The target is the RWD domain of the human GATOR2 complex protein WDR59.

Target sequence: QEFSLINVQIRNVNVEMDAADRSCTVSVHCSNHRVKMLVKFPAQYPNNAAPSFQFINPTTITSTMKAKLLKILKDTALQKVKRGQSCLEPCLRQLVSCLESF

Starting antibody Fv, numbered sequentially along each chain: VH: QVQLQQSGPRLVRPSQTLSLTCAISGDSVSNTNIAWSWIRQSPSRGLEWLGRTYYLTKWRNDYAVSVKSRITVNPDTSRNQFTLQLNSVTPEDTALYYCARQPNDDEVTESGFDYWGQGTLVTVSS VL: QSALTQPASVSGSPGQSITISCTGTSSNVGIIDLISWYQQHPDKAPKVLLYEVSKRASGVSSRFSGSKSGNTASLTISGLQAEDQADYHCSSVDSDPEFVFGGGTKLTVL

Predicted complex (target, then binder):
């Protein structure tokens, strides 16, 4: 129902929340890379229920790079939600860090 | 096997609305791994992407800046098709119009516009 | 004009190799690996040949190869055949999901 607004303030990241859809769209515009990602939150989030992550084309990264990032984000999310903790901010910081190193 | 079949009028008067339909077989318009695009081709501008529709938790659209104020792309799930509506056309909208399938799945080994309709030449003339 | 610059025409004899260039900017070619190439015969729809710079689409001959250096992507057709005579288009992405195409290159097989 009322998904709490996640106030993430990370340089070069824009987050557009859709509480009714229990999702957000994340746009990252680094000097080297541009990506957009859909994050969908299950009803039990963050209690042992990780969100799903999906890139939205177009991006600047290849399918191989996307697969590596999705695994990293999924693992990061799982570590947090297993402790009942929100995961969006740590996942987005990981995403930016990885994109800057590509 | 994916096939895209286009239909719609080939002559449109200036200031009217250009409407085209793309019927899909071998895939679903609501496939969450796919975006459905319209692209046009003219001698003066070459290939030009116009916009797309796709389903990710809800229906979404992206439109090229040059036509954003005039374009609508809509799915029709009951008929497994999608449409182009371009308002207020001028002779500069005369072009060969294509619909095209566009993978939107991060793990798909192919990307770009992998299946295209047969093309519909639309003339905008009085 | 086109966001991506291609030569208007290229020609070659059967058996030769030819290269078609696609030049843009750092932001739409240099840092972008979502570069695709399309072949278009007269009165036909474009057909994808390559994606992600150098990956061949299903069923595409290994005579077609792609590369990128700096702000220029290149399509190379080796062992040129009469059936390769067609228009060739490159594509990339720009900001705010704007897919962009080159102006196209007409390949003539002599």
């Amino acid at each position: 129902q009322e998904f709490s607004l996640i106030n993430v303030q990370i340089r070069n990241v824009n987050v557009e929340m859709d509480a009714a859809d229990r999702s957000c769209t994340v746009s990252v515009h680094c000097s080297n890379h541009r990506v957009k990602m859909l994050v969908k939150f299950p009803a039990q989030y963050p209690n042992n229920a990780a969100p799903s992550f999906q890139f939205i084309n177009p991006t600047t990264i290849t399918s191989t790079m996307k697969a590596k990032l999705l695994k990293i984000l999924k693992d990061t999310a799982l570590q947090k939600v297993k402790r009942g903790q929100s995961c969006l901010e740590p996942c987005l910081r990981q995403l930016v860090s990885c994109l800057e190193s590509f | 096997q994916v096939q895209l079949q286009q239909s719609g009028p080939r002559l449109v008067r200036p200031s009217q609305t250009l409407s085209l339909t793309c019927a899909i077989s071998g895939d679903s318009v609501s496939n969450t791994n796919i975006a459905w695009s319209w692209i046009r081709q003219s001698p003066s501008r070459g290939l030009e992407w116009l916009g797309r529709t796709y389903y990710l938790t809800k229906w979404r659209n992206d439109y090229a800046v040059s036509v954003k104020s005039r374009i609508t792309v809509n799915p029709d799930t009951s008929r497994n098709q999608f449409t182009l509506q371009l308002n207020s056309v001028t002779p500069e909208d005369t072009a060969l119009y294509y619909c095209a399938r566009q993978p939107n799945d991060d793990e798909v080994t192919e990307s770009g516009f992998d299946y295209w309709g047969q093309g519909t030449l639309v003339t905008v003339s009085s | 004009q086109s966001a991506l610059t291609q030569p208007a025409s290229v020609s070659g004899s059967p058996g030769q190799s030819i290269t078609i260039s696609c030049t843009g900017t750092s932001s739409n070619v240099g840092i972008i690996d979502l570069i695709s190439w399309y072949q278009q015969h007269p009165d036909k729809a474009p057909k994808v040949l390559l994606y992600e710079v150098s990956k061949r689409a299903s069923g595409v001959s290994s005579r077609f190869s792609g590369s990128k250096s700096g702000n220029t992507a290149s399509l190379t057709i080796s062992g040129l055949q009469a059936e390769d005579q067609a228009d060739y288009h490159c594509s990339s992405v720009d900001s705010d999901p704007e897919f962009v195409f080159g102006g196209g290159t007409k390949l003539t097989v002599l």

All structures and binding effects described here are computed rather than measured.

If VL S27->D + VL I31->Y + VL P97->M is made, binding is predicted to be comparable to that of the starting design. The flexible methionine keeps proline's contact with target P58 and also reaches R34 and T59, while VL position 31 trades target N32 for T60. Elsewhere, VL E52 loses its hydrogen bonds to target S63, which may offset the added packing. The starting design remains the current lead.

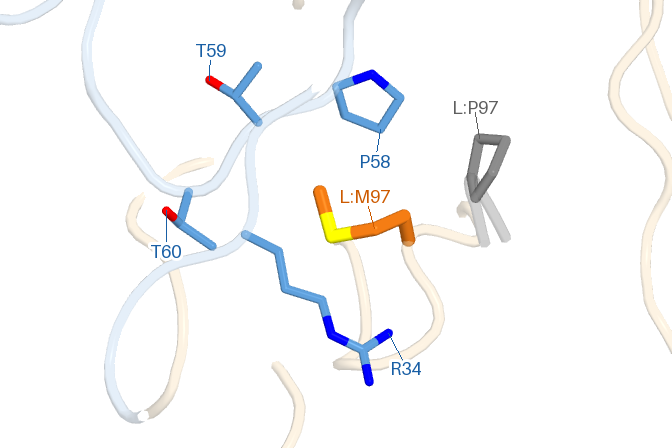
VL P97->M beside target R34, P58, T59 and T60, with the old side chain gray, the new one orange and target residues blue. Each close-up shows one of several predicted models, with close polar atoms joined by dashes; only those that persist from model to model count as bonds in the text.

Swap in VH N104->L + VL P97->L and the antibody is predicted to bind more strongly. In CDR-H3, leucine gives up asparagine's hydrogen bond to the target N57 backbone and only grazes I56 and N57. In CDR-L3, leucine rests against target R34 and V35, where proline met P58. That nonpolar packing may outweigh the lost bond, though neither substitution is isolated. Both are carried forward into the current lead.

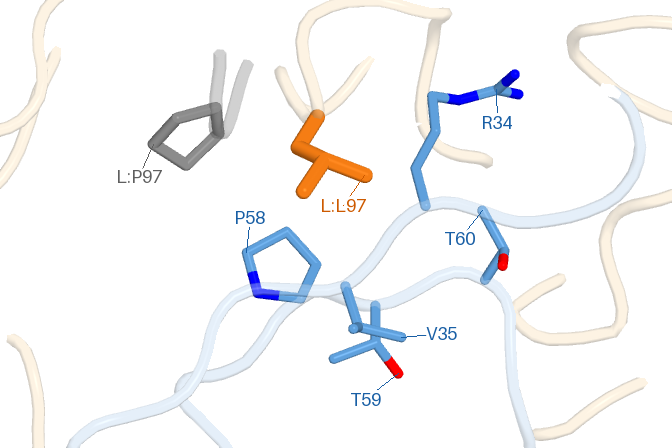
VL P97->L with target R34, V35 and P58 to T60.

VH Y54->M, in CDR-H2, leaves predicted binding essentially as it is. The aromatic ring lies against target I56, which methionine hardly reaches. New packing of VH V108 against target S63 and K66 may compensate, and the current lead keeps its tyrosine.

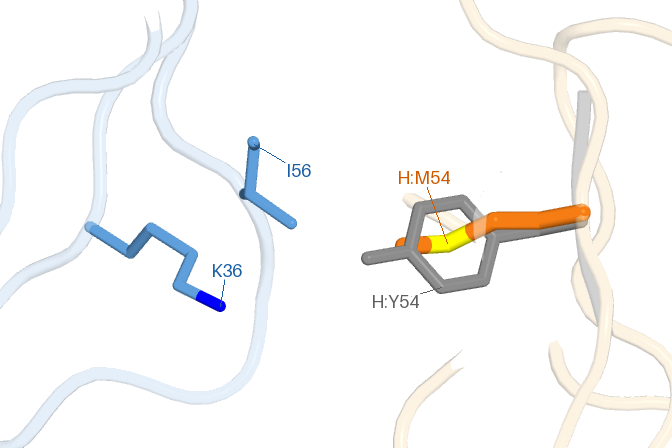
VH Y54->M near target K36 and I56.

According to the prediction, the VH T57->R + VL D33->I + VL V93->E mutant binds worse than the current lead. Threonine hydrogen-bonds to target D21; arginine forms a salt bridge there but brings positive charge close to target K40. VL I33 leaves target T62 for N32, H33 and T60, and VL E93 adds hydrogen bonds to target R34 and T59. Charge repulsion or the cost of burying glutamate could outweigh these gains.

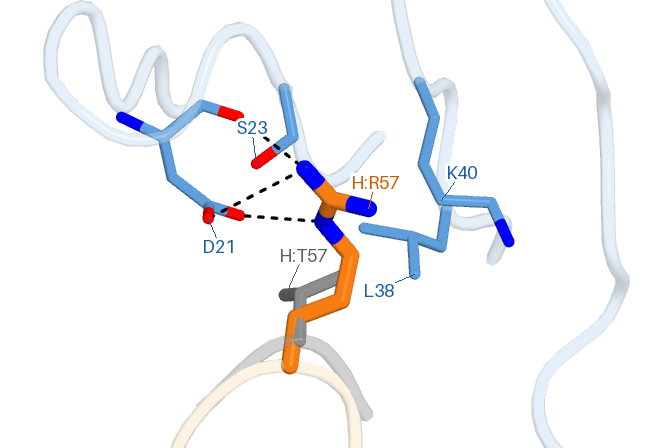
VH T57->R among target D21, S23, L38 and K40.

For VH L104->N + VH T109->S + VL S95->Y, modelled binding is on par with that of the current lead. The tyrosine hydrogen-bonds to the backbone of target C30 and S31 and covers N32 to R34 and T60, while both new VH residues merely brush target N57. However, the pose shifts and VL E52 loses its bonds to target S63, so the local gain may be paid for elsewhere. The mutant is set aside.

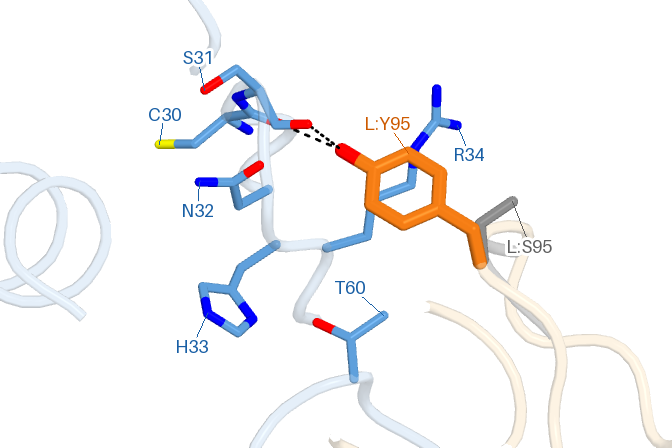
VL S95->Y with target C30 to R34 and T60, the old binder superimposed on the new pose.

VH L56->I versus the current lead: the predicted advantage goes to the lead. Isoleucine retains leucine's contacts with target L38 and I56 and adds Q54, so local packing does not explain the result. VH R60 does lose its hydrogen bond to target T25, a possible indirect cost.

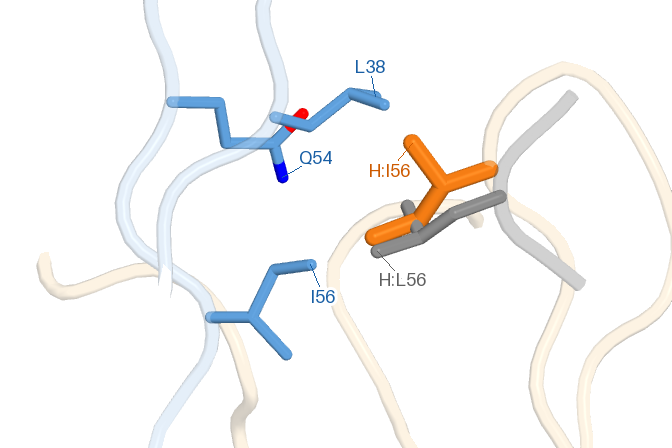
VH L56->I against target L38, Q54 and I56.

If VH R52->L + VL I31->T + VL K55->G is made, binding is expected to be poorer. Leucine cannot replace arginine's hydrogen bond to the target N57 backbone, and glycine drops a faint contact with target S63 and T64. VL T31 adds a hydrogen bond to target N32, but the pose moves and VH T57 lets go of target D21 and K40. The arginine may help to position CDR-H2.

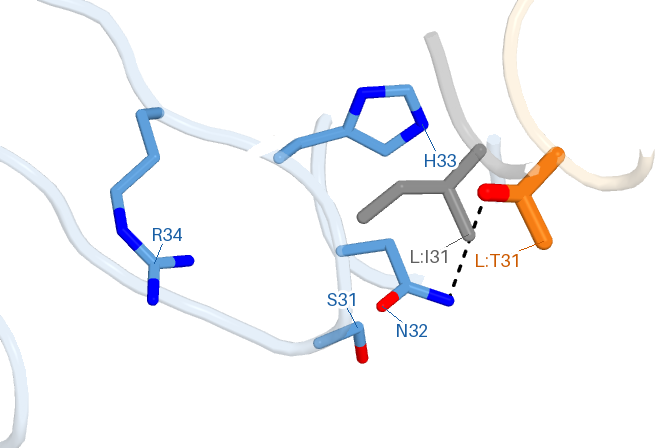
VL I31->T beside target S31 to R34.

Swap in VH R60->Y + VL D94->Q and the result is a weaker binder in the model. Arginine's hydrogen bond to target T25 gives way to glancing tyrosine contacts. VL Q94 bonds to target R34 through its own backbone, apparently too little to compensate, and VL E52 loses its bonds to target S63.

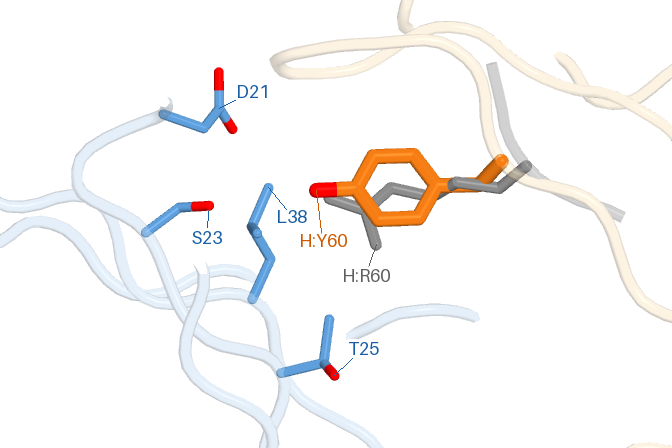
VH R60->Y near target D21, S23, T25 and L38.

VL E52->H + VL L97->Y, in CDR-L2 and CDR-L3, greatly weakens predicted binding. Glutamate sits against target T62 and hydrogen-bonds to both the backbone and side chain of S63, whereas histidine finds no lasting contact. Tyrosine gains packing and bonds to the backbone of target V28 and V35, yet VH Y54 and VH L56 come away from target I56. The lost carboxylate, the added bulk or both could be responsible.

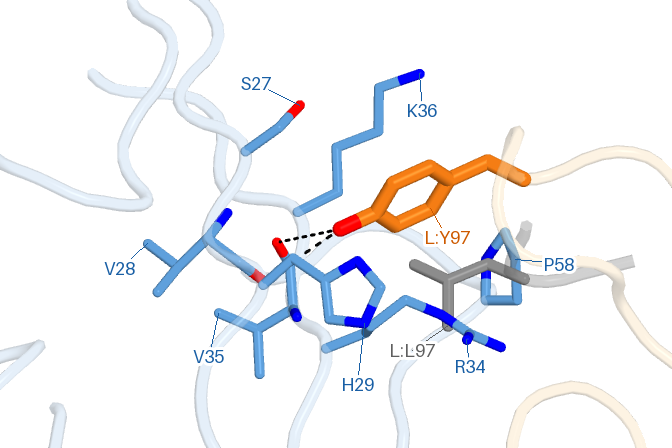
VL L97->Y among target S27 to H29, R34 to K36 and P58.

According to the prediction, VH R52->A + VH Y54->I + VL S95->T binds worse than the current lead. Alanine loses the bond to the target N57 backbone, VH position 54 moves from target I56 to N57, and the VL T95 backbone bonds to target H29. As in the other mutant lacking VH R52, the pose shifts and VH T57 parts from target D21 and K40. This supports a positioning role for the arginine without proving it.

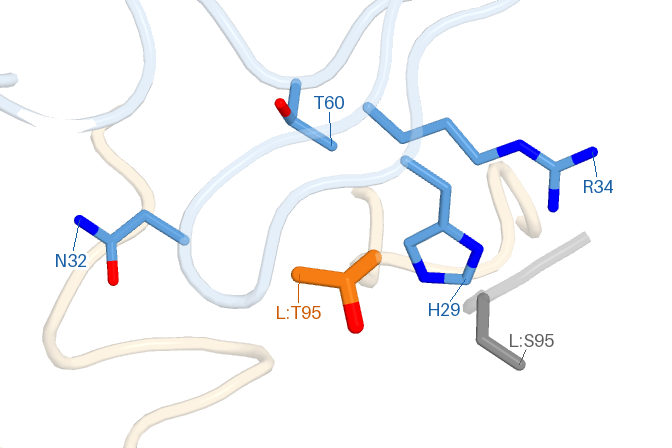
VL S95->T with target H29, N32, R34 and T60.

For VL N28->D + VL I35->L, computed binding matches that of the current lead. Neither original residue holds a stable contact with the target; afterwards, aspartate just skims target N32 and leucine still makes none. These conservative substitutions probably lie too far from the interface to matter, and neither is kept.

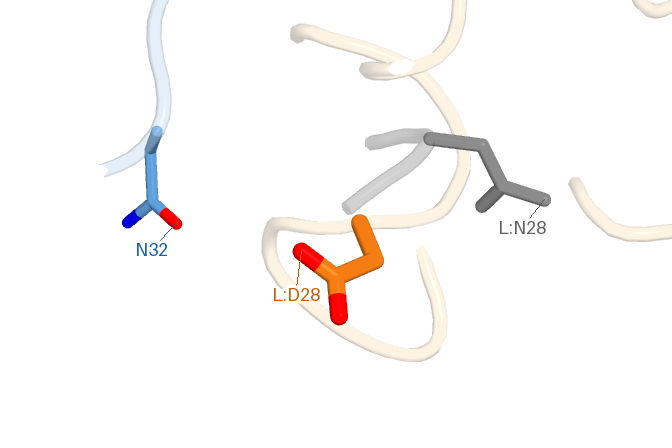
VL N28->D near target N32.

VL I32->T versus the current lead: the predicted advantage goes to the mutant. Threonine is branched like isoleucine and still packs against target T60, but it also hydrogen-bonds to that residue's backbone. Nearby, VL I31 gains contact with target T60, and VL L34 with target I61 and T62. A smaller, polar side chain plausibly lets CDR-L1 settle against this loop's exposed backbone. The substitution joins the current lead.

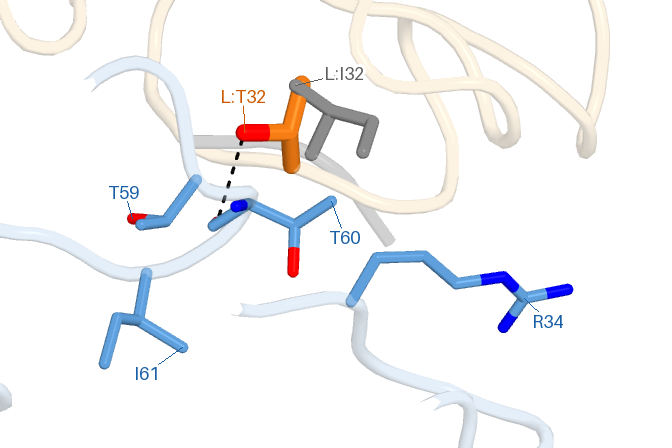
VL I32->T beside target R34, T59, T60 and I61.

If VH L56->V + VH L104->H + VL T32->I is made, binding is predicted to be far poorer. Valine keeps target L38 but loses I56. Histidine packs against target I56 and N57, but the backbone-to-backbone bond that VH L104 makes with target N57 in the current lead disappears. Restoring VL I32 undoes the preceding favorable substitution, which likely accounts for part of the drop.

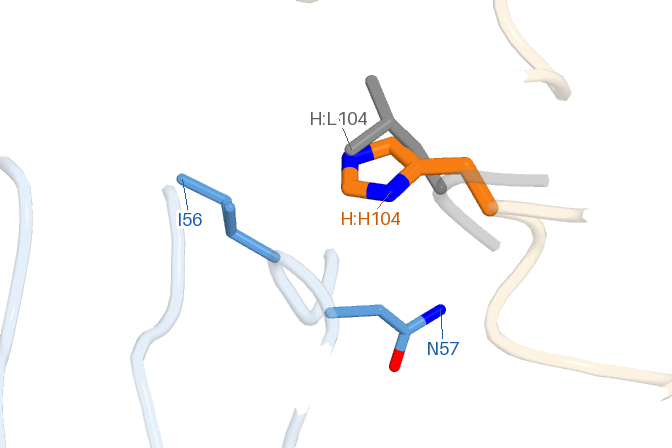
VH L104->H beside target I56 and N57.

Swap in VL K55->H and the antibody is expected to bind much like the current lead. The long lysine hydrogen-bonds to target S63, while the shorter histidine makes no lasting contact. That bond seems dispensable, or is balanced by gains such as a salt bridge from VH R60 to target D21. Lysine stays.

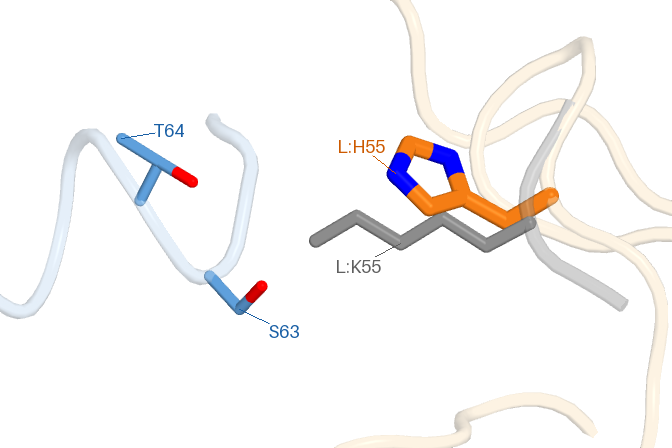
VL K55->H near target S63 and T64.

VH K58->R + VL I31->R + VL L34->Y, in CDR-H2 and CDR-L1, leaves predicted binding about the same. VH R58 extends lysine's salt bridge with target D18 to E16, and VL R31 leaves target T60 to bond with the N32 backbone. Tyrosine exchanges leucine's packing along target T60 to T62 for contacts with N57 to P58, T59 and K66, including hydrogen bonds. VH D106 loses its salt bridge to target K66, so gains and losses may cancel, and the current lead stands.

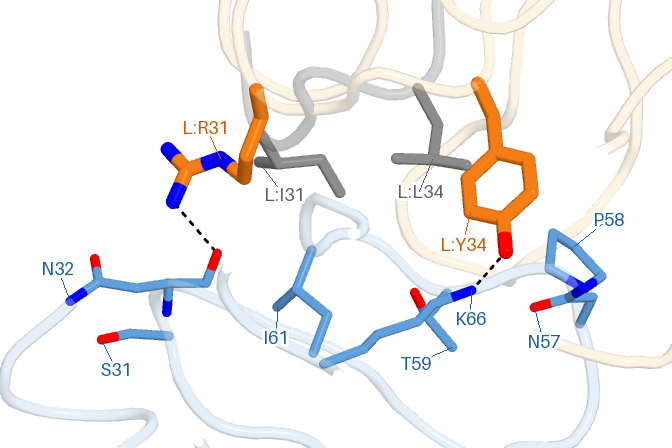
VL L34->Y + VL I31->R with target S31, N32, N57 to T59, I61 and K66.

According to the prediction, VH R60->Y alone binds worse than the current lead. The ring leans on target T25 without reproducing arginine's hydrogen bond, and VH T57 loses its bond to target D21. Separated from VL D94->Q, the substitution is still unfavorable, suggesting that this strand surface prefers a long, flexible, positively charged donor.

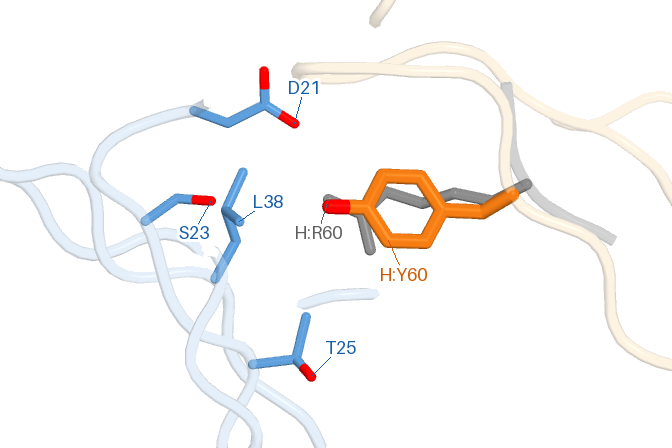
VH R60->Y with target T25 and nearby D21, S23 and L38.

For VH T32->A + VH D106->T + VL D33->Y, modelled binding is level with that of the current lead. Alanine removes only a marginal contact with target Q54. VH T106 gives up the salt bridge to target K66 and lies against Q54 and F55 instead. VL Y33 keeps target T62, reaches M65 and pairs its backbone with that of T60, perhaps making up for the lost charge pair. None is carried forward.

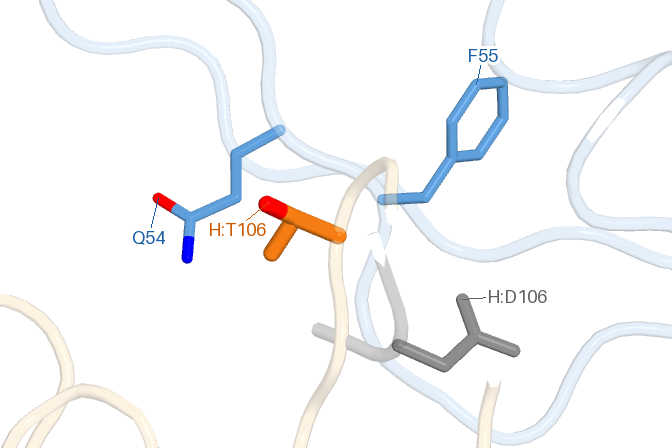
VH D106->T with target Q54 and F55, the old binder superimposed on the new pose.

VH L56->V versus the current lead: a predicted tie, so leucine stays. Valine still meets target L38 and I56, though the pose shifts and other CDR-H2 contacts rearrange. Valine alone therefore does not reproduce the large drop seen alongside VH L104->H + VL T32->I. Because it branches near the backbone just as isoleucine does, such branching cannot by itself explain the isoleucine result.

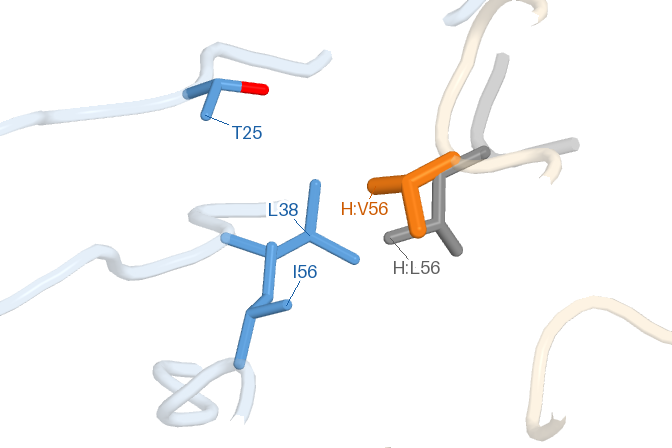
VH L56->V with target T25, L38 and I56, the old binder superimposed on the new pose.

If VH K58->R + VH Q102->Y + VL L34->D is made, binding is predicted to be better. Arginine preserves the salt bridge to target D18, and tyrosine packs against target N57 where glutamine had no stable contact. Aspartate surrenders leucine's packing along target T60 to T62 and only grazes P58 and T59. The target T60 backbone now bonds to the VL D33 backbone in place of VL T32. The new aromatic contact is a plausible contributor, but no substitution is isolated. All three enter the current lead.

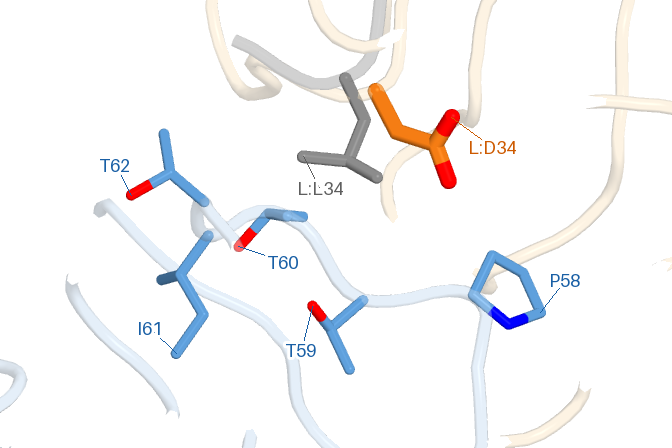
VL L34->D beside target P58 to T62.

This mutant is the best design overall and is predicted to bind far better than the start. It carries VH K58->R + VH Q102->Y + VH N104->L + VL I32->T + VL L34->D + VL P97->L.

Final sequence: VH: QVQLQQSGPRLVRPSQTLSLTCAISGDSVSNTNIAWSWIRQSPSRGLEWLGRTYYLTRWRNDYAVSVKSRITVNPDTSRNQFTLQLNSVTPEDTALYYCARYPLDDEVTESGFDYWGQGTLVTVSS VL: QSALTQPASVSGSPGQSITISCTGTSSNVGITDDISWYQQHPDKAPKVLLYEVSKRASGVSSRFSGSKSGNTASLTISGLQAEDQADYHCSSVDSDLEFVFGGGTKLTVL

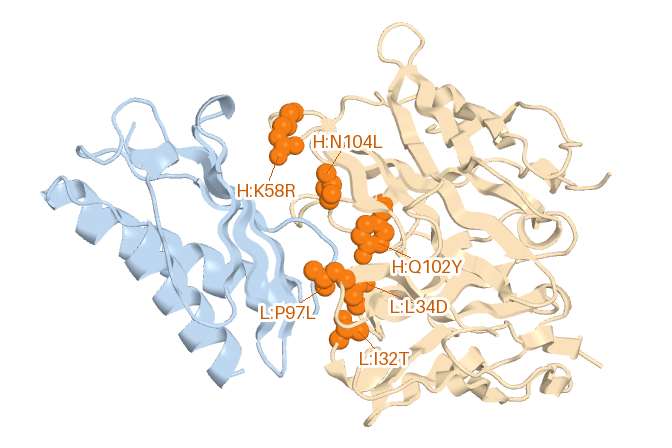
The whole final complex, with the target pale blue, the binder pale orange and side chains that differ from the start as orange spheres.

The predictions favor a binder that follows the target from I56 to S63 and satisfies its exposed backbone. That means arginine at VH 52 for target N57, a small polar threonine at VL 32 against target T60, and glutamate at VL 52 for target S63. Packing surrounds these contacts, with VL V93 and VL F99 on target P58, VL L97 on target R34, V35 and T59, and VH Y102 on target N57, which the VH L104 backbone also engages. Of the retained substitutions, only VL I32->T is supported on its own.

On the target's strands, the predictions favor leucine or valine at VH 56 over target L38 and I56, threonine at VH 57 beside target D21 and K40, a positive charge at VH 58 for target D18, and arginine at VH 60 for target T25.

They disfavor isoleucine at VH 56 and tyrosine at VH 60, as well as the combinations that remove VH R52 or VL E52 or place arginine near target K40. Larger side chains that add contacts often bring no predicted gain when established bonds are lost elsewhere, so each substitution is best judged across the whole interface.